# A nanobody against a Nudix hydrolase domain protein

The target was a Nudix hydrolase domain-containing protein, possibly one domain of a longer chain. Its site was a largely helical surface near the C-terminus, bordered by a strand and loop from near the N-terminus.

Target sequence: MYPRAKAFGIAIHHGRLLVQEYHTGDETYYRPLGGSIELGEKSAHTVIREFQEELHTEVEITNYLGCLENIFHLDGEIGHEIIQLYSLRLLDTSLYEMEKMNIQDEQTVSYAKWIPITAFIQKEKVLYPDGILNYIQKKKDEIL

Starting nanobody (VHH) sequence: EVQLVESGGGLVQAGGSLRLSCVASGIILEERAMAWYRQPPGNERDWVATIEGEKKNEADSVKGRFTVSRDNAKNTLYLQMNSLEPEDTATYYCWDVYNLIWGQGTLVTVSS

Computed backbone of the complex, before any changes:
């Protein structure tokens, strides 16, 4: 067992964050889009690849935001992720007008949504990994 | 260009009150998602309050003592702080959640 290497893309538009919606039991939670870094792949390319696969859009990486360590417990086991974070712009601008977007997956239906950042700040909606809002609250020119 | 300017900070005794102001230019504050944050000395910024449209929320640590509001005619966001405690000592910032723009901050010092 060893930590998983991941990369997430942070897209923000009009005070809203692009996130994937997850359900477990009666709970709903959200995470930015991205995925596992493949062997031999730089983490910025992971974000570009995952956005093409999941939303069928090219992206422009705007900044590297940092590395987030996420350690959690799920079903009696330790989860451990090392996450490279990037801000980005979607080149398919029609996606900025969509309320709900299908995440491409052969066997499951899932959605990406634009959720108000205020909903995460005030803990009305749950955003994982913990601490990711700190990366969004840096200087404007580091994010947009 | 959006600019946010906070004012109203200063030295106050424990139990006292202050009202902070955040004057906005380059945007109209009405309906816009805005927040107050504070940064205690040597610590990271902590959320204090949010306002979006008519919906207001305050952090548990200040609920019942602090109130966020805005005056649309003056294009100004307010934070009314009552029953101040030494642990409220911090630099207070307003944040435009929509444009991701911070004000420069105003220092509040609460003495015993």
């Amino acid at each position: 067992m060893y930590p998983r290497a991941k990369a997430f893309g942070i897209a923000i538009h009009h005070g809203r964050l692009l996130v994937q919606e997850y359900h477990t039991g009666d709970e709903t939670y959200y995470r930015p889009l991205g995925g596992s870094i493949e062997l031999g792949e730089k983490s910025a390319h992971t974000v570009i690849r995952e956005f093409q696969e999941e939303l069928h859009t090219e992206v422009e990486i705007t900044n590297y935001l940092g590395c987030l360590e996420n350690i959690f417990h799920l079903d009696g086991e330790i989860g451990h992720e090392i996450i490279q974070l990037y801000s980005l712009r979607l080149l398919d601008t029609s996606l900025y007008e969509m309320e709900k977007m299908n995440i491409q997956d052969e066997q499951t239906v899932s959605y990406a949504k634009w959720i108000p950042i205020t909903a995460f700040i005030q803990k009305e909606k749950v955003l994982y990994p913990d601490g990711i809002l700190n990366y969004i609250q840096k200087k404007k020119d580091e994010i947009l | 260009e959006v600019q946010l300017v906070e004012s109203g900070g200063g030295l106050v005794q424990a139990g006292g009150s202050l009202r902070l102001s955040c004057v906005a230019s380059g945007i109209i504050l009405e309906e816009r998602a805005m927040a107050w944050y504070r940064q205690p000395p040597g610590n990271e910024r902590d959320w204090v309050a949010t306002i979006e449209g008519e919906k207001k929320n305050e952090a548990d640590s200040v609920k019942g003592r602090f109130t966020v509001s805005r005056d649309n005619a003056k294009n100004t966001l307010y934070l009314q702080m009552n029953s101040l405690e030494p642990e409220d000592t911090a630099t207070y910032y307003c944040w435009d959640v929509y444009n991701l723009i911070w004000g420069q901050g105003t220092l509040v010092t609460v003495s015993s």

Residues are numbered sequentially along each chain, without an antibody numbering scheme. All structures and effects on binding were computed, and none was measured.

In the starting model, the binder's CDR2 hydrogen-bonded to target Thr118 and Gln122 and formed a salt bridge with Glu124. CDR3 stretched from the target's His14 across several isoleucines to Lys140. From the binder's framework, Trp47 rested against target Ile121 and Gln122, while Tyr37 and Trp102 hydrogen-bonded to Gln137. Each step changed the incumbent, the best design up to that point, and was compared with it.

## CDR3 and the edges of the site

In step 1, the Y98L form of the binder was predicted to grip the target far less tightly. Tyr98, in CDR3, had lain against target His14 and hydrogen-bonded to it. With leucine there, the model could not place the binder reliably. Leucine has no polar group, which may suit this edge poorly, and the starting design remained the incumbent.

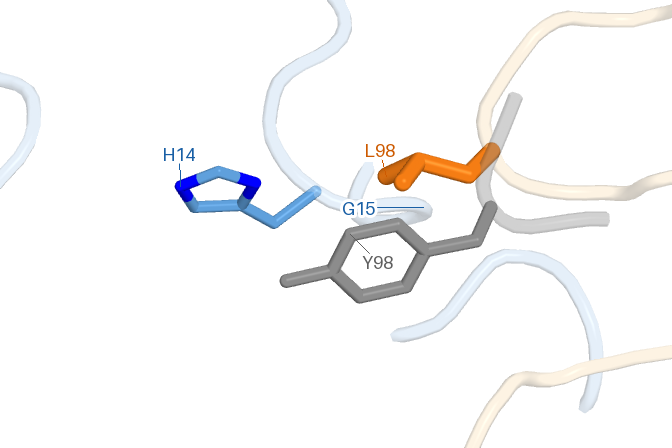
Y98L beside target His14 and Gly15, with the old side chain gray, the new one orange and the target's residues blue. These views use one predicted model apiece and draw its polar contacts as dashes; some don't hold up in repeat predictions, and the text doesn't count them.

In step 2, the prediction was that N99E would make binding stronger. The binder's Asn99 had only grazed target Lys140 and Leu144, whereas glutamate formed a salt bridge with Lys140. Its longer reach and negative charge probably turned a marginal contact into a useful one. Binder Tyr98 also gained contact with target Gly15, and N99E was carried forward.

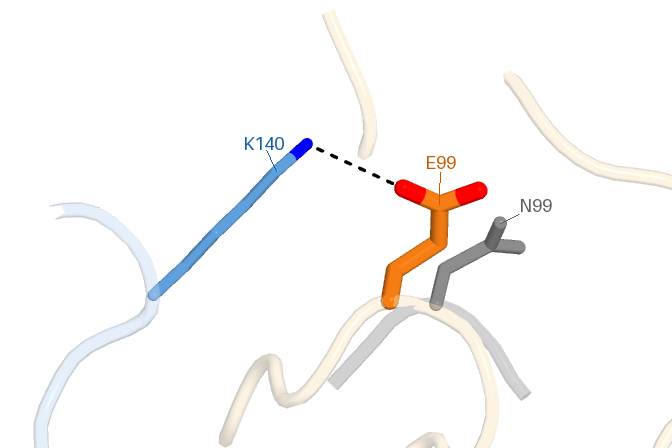
N99E with target Lys140.

Step 3 combined E52T and L100W, which were expected to worsen binding greatly. Glu52 in CDR2 had hydrogen-bonded to target Thr118, and Leu100 in CDR3 had nestled against target Ile143 and Leu144. The variant had no dependable bound structure. Threonine may have been too short to reach, or tryptophan too large for the leucine's space, but the two effects could not be separated. Both were dropped.

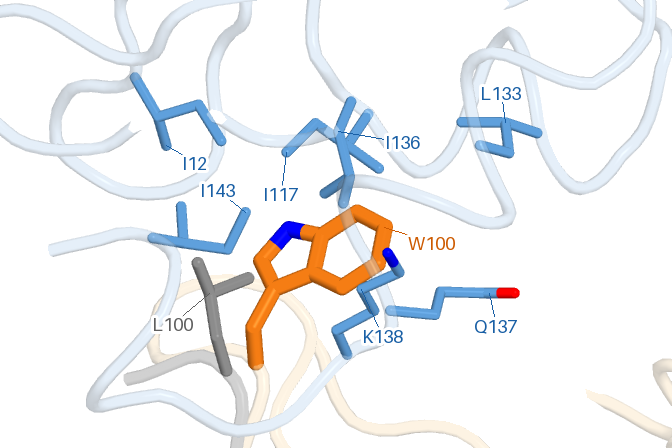
L100W laid onto the earlier design's pose, among target residues including Ile12, Ile117, Ile136 and Ile143.

In step 4, the sequence containing Y98N bound with about the same predicted tightness as the incumbent. Binder Tyr98 had by then been resting against target His14 and Gly15, and asparagine replaced that contact with a hydrogen bond to the His14 backbone. Beside the leucine result, this suggested that a polar group could compensate for losing the ring. The incumbent kept its tyrosine.

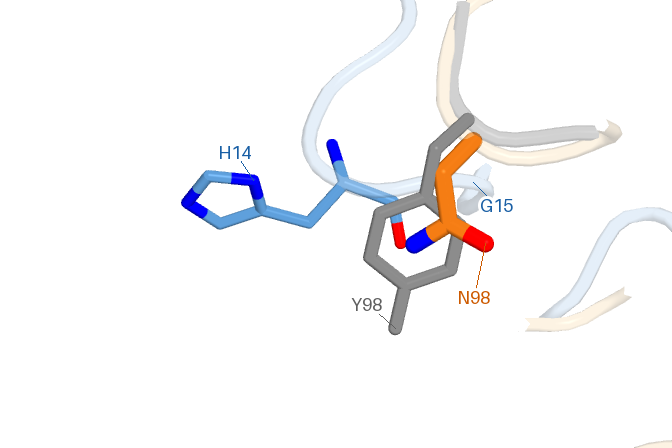
Y98N beside target His14 and Gly15.

## CDR1, CDR2 and the central hydrophobic patch

Step 5 paired I28T in CDR1 with K56I in CDR2, and the computed affinity was raised relative to the incumbent. Neither position touched the target consistently before or after, so the contacts did not explain the gain. An indirect effect on loop shape or charge was possible, though neither substitution was tested alone. Both were carried forward.

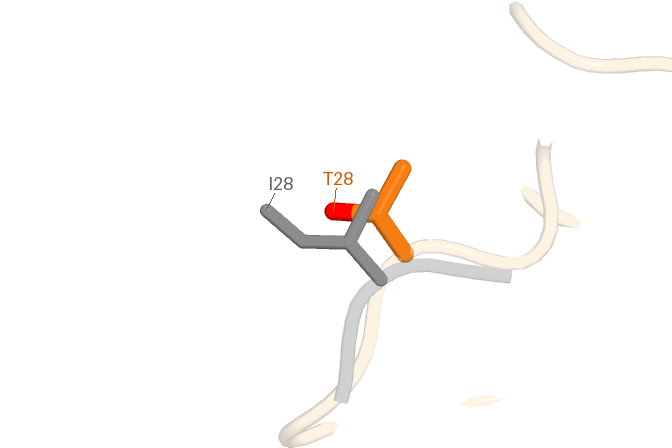
I28T, with no target residue close enough to be drawn.

When step 6 introduced A33L and Y98S, the prediction was much looser binding. In CDR1, leucine pressed against target Thr118, which Ala33 had only brushed, and binder Glu52 lost its hydrogen bond to that threonine. Ser98 exchanged the tyrosine's contacts with target His14 and Gly15 for a backbone-to-backbone hydrogen bond with Gly15, while binder Leu100 gained contact with target Ile12.

The larger residue at 33 may have crowded a polar contact, or serine may have covered too little of the target's loop. The new contacts did not make up the loss, and neither substitution was kept.

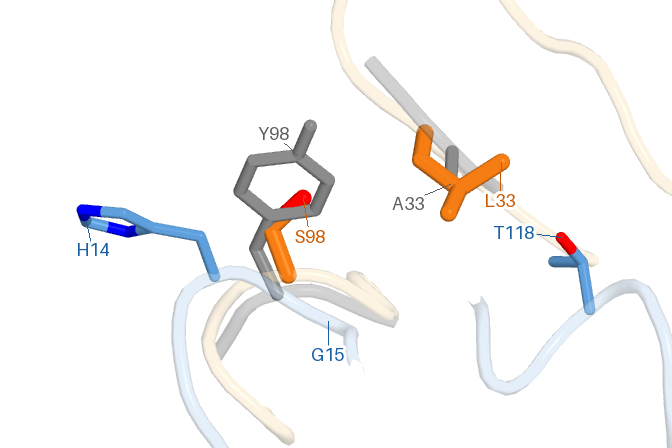
Y98S and A33L with target His14, Gly15 and Thr118.

In step 7, the form carrying W95Q and L100I, both in CDR3, was modelled as gripping far less tightly. Trp95 had covered target Ile121 and Gln137, but glutamine made only slight contact with Gln137. Position 100 moved from target Ile143 to Gln137. Three more binder contacts disappeared: Tyr37's packing against Gln137, Thr50's hydrogen bond to Gln122 and Val97's contact with Ile117.

Meanwhile, binder framework Glu44 hydrogen-bonded to target Asn134, and Arg45 met Lys139 and formed a salt bridge with Glu142. Such widespread change suggested that the binder had shifted, perhaps through losing the broad indole ring or through isoleucine's different branching. The incumbent stood.

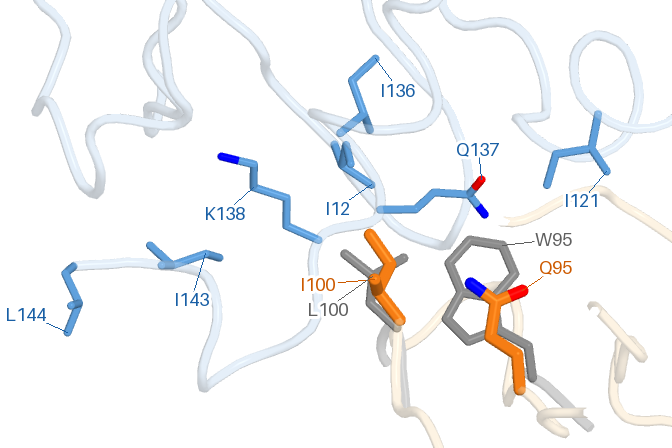
L100I and W95Q with target residues including Ile12, Ile121, Gln137 and Ile143.

## The His14–Gly15 loop

In step 8, R32S together with Y98N was predicted to make binding stronger. Position 32 in CDR1 had no persistent target contact as either residue. Asn98 lay against target His14 and Gly15 as tyrosine had, and binder Leu100 picked up target Ile12.

Because Y98N alone had been neutral in an earlier background, R32S or the combination may have mattered, but the contacts could not settle that. Both substitutions joined the incumbent.

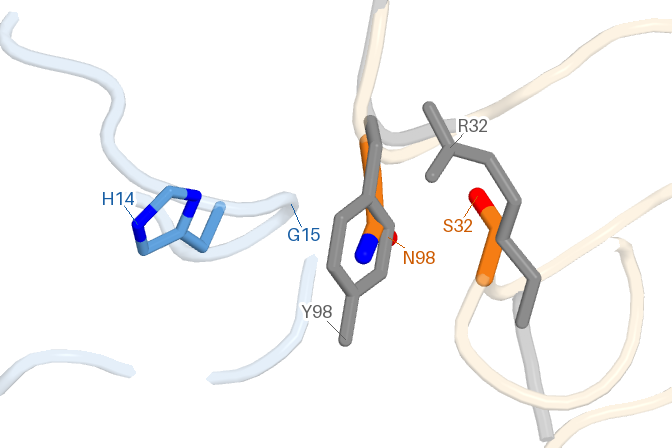
Y98N and R32S, with target His14 and Gly15.

Step 9 tried N98R, which was expected to worsen binding. Arginine touched the same target residues as the binder's asparagine, His14 and Gly15, so no lost contact accounted for the decline. A long, flexible, positively charged side chain may have suited this loop less well than a neutral one. Asn98 stayed.

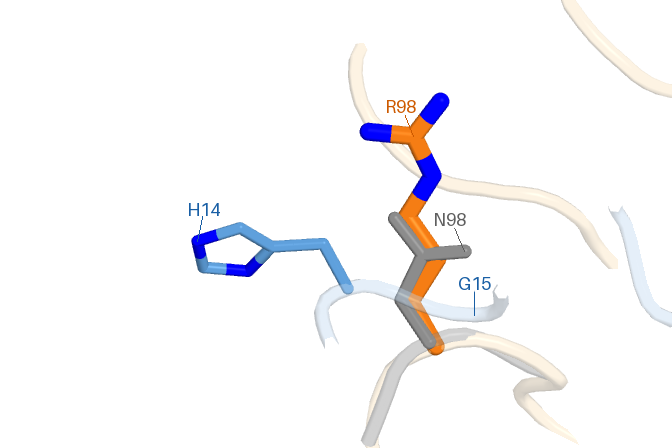
N98R beside target His14 and Gly15.

## The helix bearing Thr118 and Gln122

In step 10, the sequence containing T50Y bound far more loosely in the prediction. Thr50 in CDR2 had both hydrogen-bonded to target Gln122 and fitted closely against it. With tyrosine, no convincing complex emerged. Both residues carry a hydroxyl, but tyrosine holds it much farther out on a bulky ring, which probably could not reproduce the threonine's fit. The substitution was discarded.

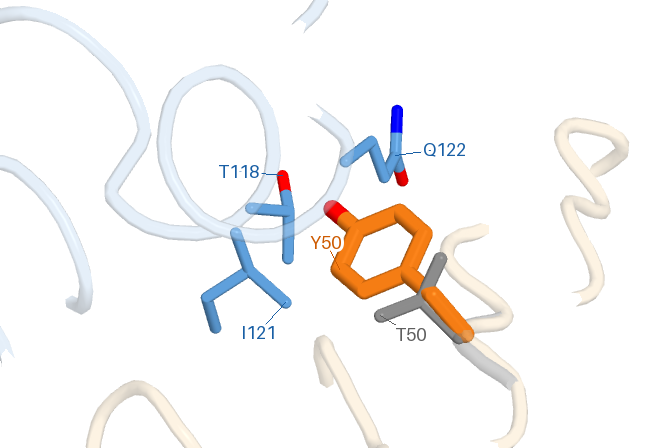
T50Y laid onto the earlier design's pose, with target Thr118, Ile121 and Gln122.

Step 11 made T50A and V97L, and the predicted affinity was greatly lowered. Alanine removed the hydroxyl that bonded to target Gln122, while leucine lengthened the CDR3 side chain that had sat against target Ile117 and Thr118. Again the binder's placement was uncertain. A need for a small hydrogen-bonding residue at 50 would fit both variants tried there, although crowding by Leu97 could also explain this one. Neither was retained.

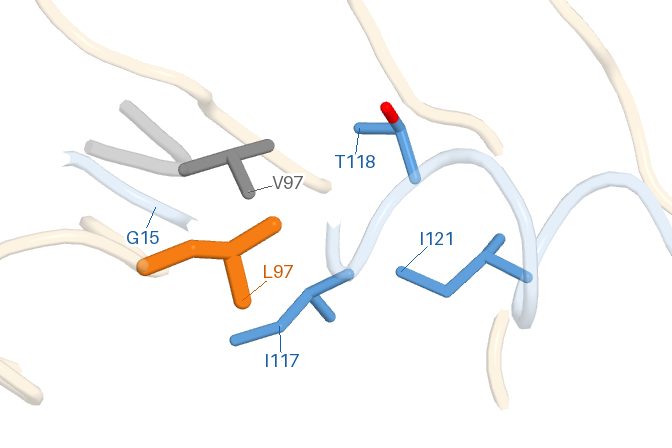
V97L with target Gly15, Ile117, Thr118 and Ile121.

## Around Lys140 and across to CDR2

Introducing N98D and I101V in step 12 gave looser predicted binding. Asp98 kept the asparagine's contacts with target His14 and Gly15 but added a negative charge. Ile101 in CDR3 had lain against target Lys140, which the shorter valine scarcely reached, and binder Leu100 gained contact with that lysine. The charge, the smaller side chain or both could have been responsible. The incumbent was unchanged.

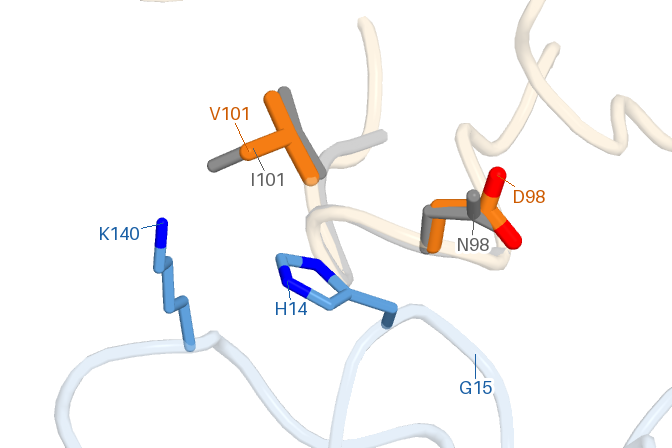
N98D and I101V with target His14, Gly15 and Lys140.

In step 13, the form with E52D and I101L was predicted to grip about as tightly as the incumbent. Asp52 preserved the hydrogen bond to target Thr118 despite being shorter, and binder Thr50 gained contacts with Thr118 and Ile121. Leu101 met target Lys140 only lightly, so weakening that contact did not always bring a net loss. These conservative substitutions were tolerated together but not adopted.

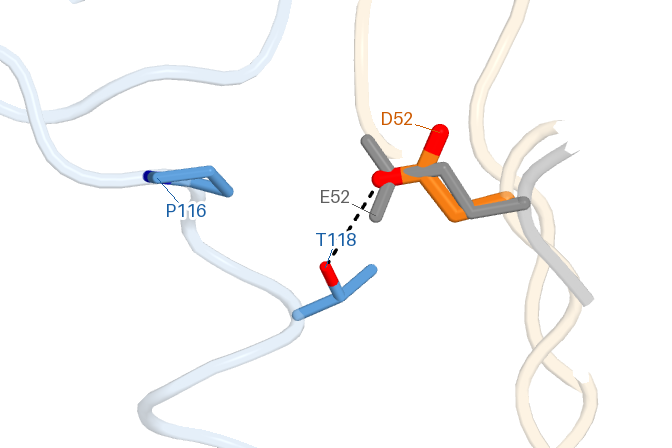
E52D beside target Pro116 and Thr118.

In step 14, N57P with I101R was predicted to make binding much weaker. Proline in CDR2 still touched target Gln122 but could not make Asn57's hydrogen bond, and binder Thr50 lost its bond to the same glutamine. Arg101 left target Lys140 for a salt bridge with Asp141. Binder Glu52 gained packing against target Thr118, while Asn98 lost contact with Gly15.

Losing both hydrogen bonds to Gln122 was a plausible cause, though a positive charge introduced near Lys140 might also have contributed. The pair was rejected.

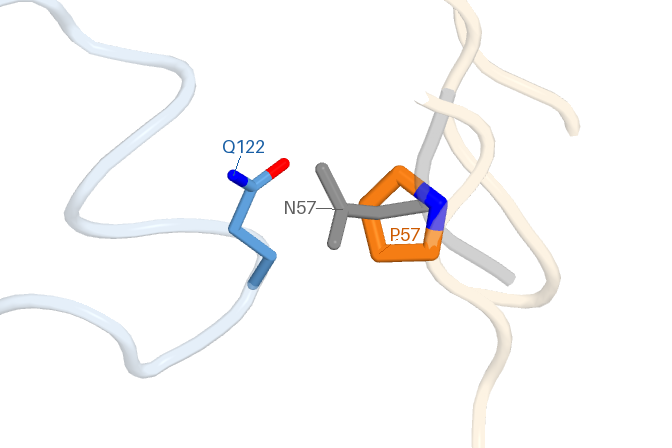
N57P beside target Gln122.

Step 15 tested I101P, which was expected to worsen binding severely. The binder's isoleucine had rested against target Lys140, and with proline the model found no trustworthy arrangement. Proline restricts the backbone and removes its amide hydrogen, so it may have distorted CDR3 next to framework Trp102. Ile101 was kept.

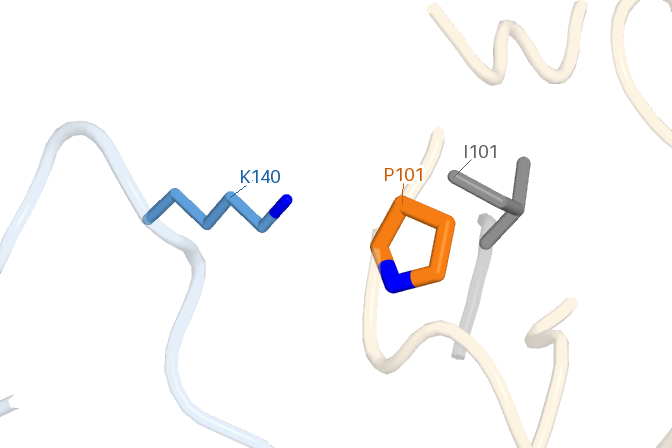
I101P beside target Lys140.

## The interface as a whole

The best design was the incumbent from step 8, carrying I28T, R32S, K56I, Y98N and N99E. It was predicted to bind far better than the start, and its interface was modelled with confidence.

Final sequence: EVQLVESGGGLVQAGGSLRLSCVASGITLEESAMAWYRQPPGNERDWVATIEGEKINEADSVKGRFTVSRDNAKNTLYLQMNSLEPEDTATYYCWDVNELIWGQGTLVTVSS

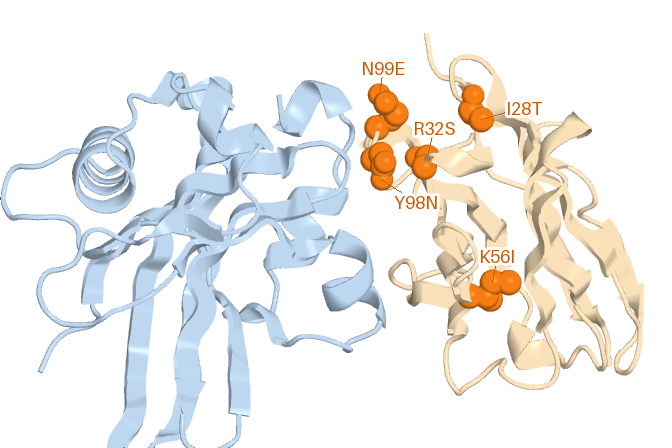
The whole final complex, with the target pale blue, the binder pale orange and the side chains that differ from the start as orange spheres.

The predictions favored a closely fitted hydrophobic center: binder Trp95 against target Ile121 and Gln137, Val97 against Ile117 and Thr118, and Leu100 against Ile12 and Ile143. These positions were varied only in paired substitutions, but every such pair fared much worse. The binder's framework aromatics, never varied, completed the surface, with Trp47 at target Ile121 and Gln122, and Tyr37 and Trp102 at Gln137.

Around that center, the models favored compact hydrogen-bonding residues at binder positions 50 and 57 for target Gln122, and glutamate or aspartate at 52 for Thr118. Target Lys140 was best served by glutamate at 99, the only isolated gain, with isoleucine or perhaps leucine at 101. At 98, asparagine or tyrosine suited the target's His14–Gly15 loop.

The predictions argued against leucine or arginine at binder position 98, tyrosine at 50 and proline at 101. Less certainly, because other changes came with them, they also disfavored added bulk at 33, 97 or 100, serine or aspartate at 98, arginine at 101, and giving up hydrogen bonds to target Gln122 or Thr118.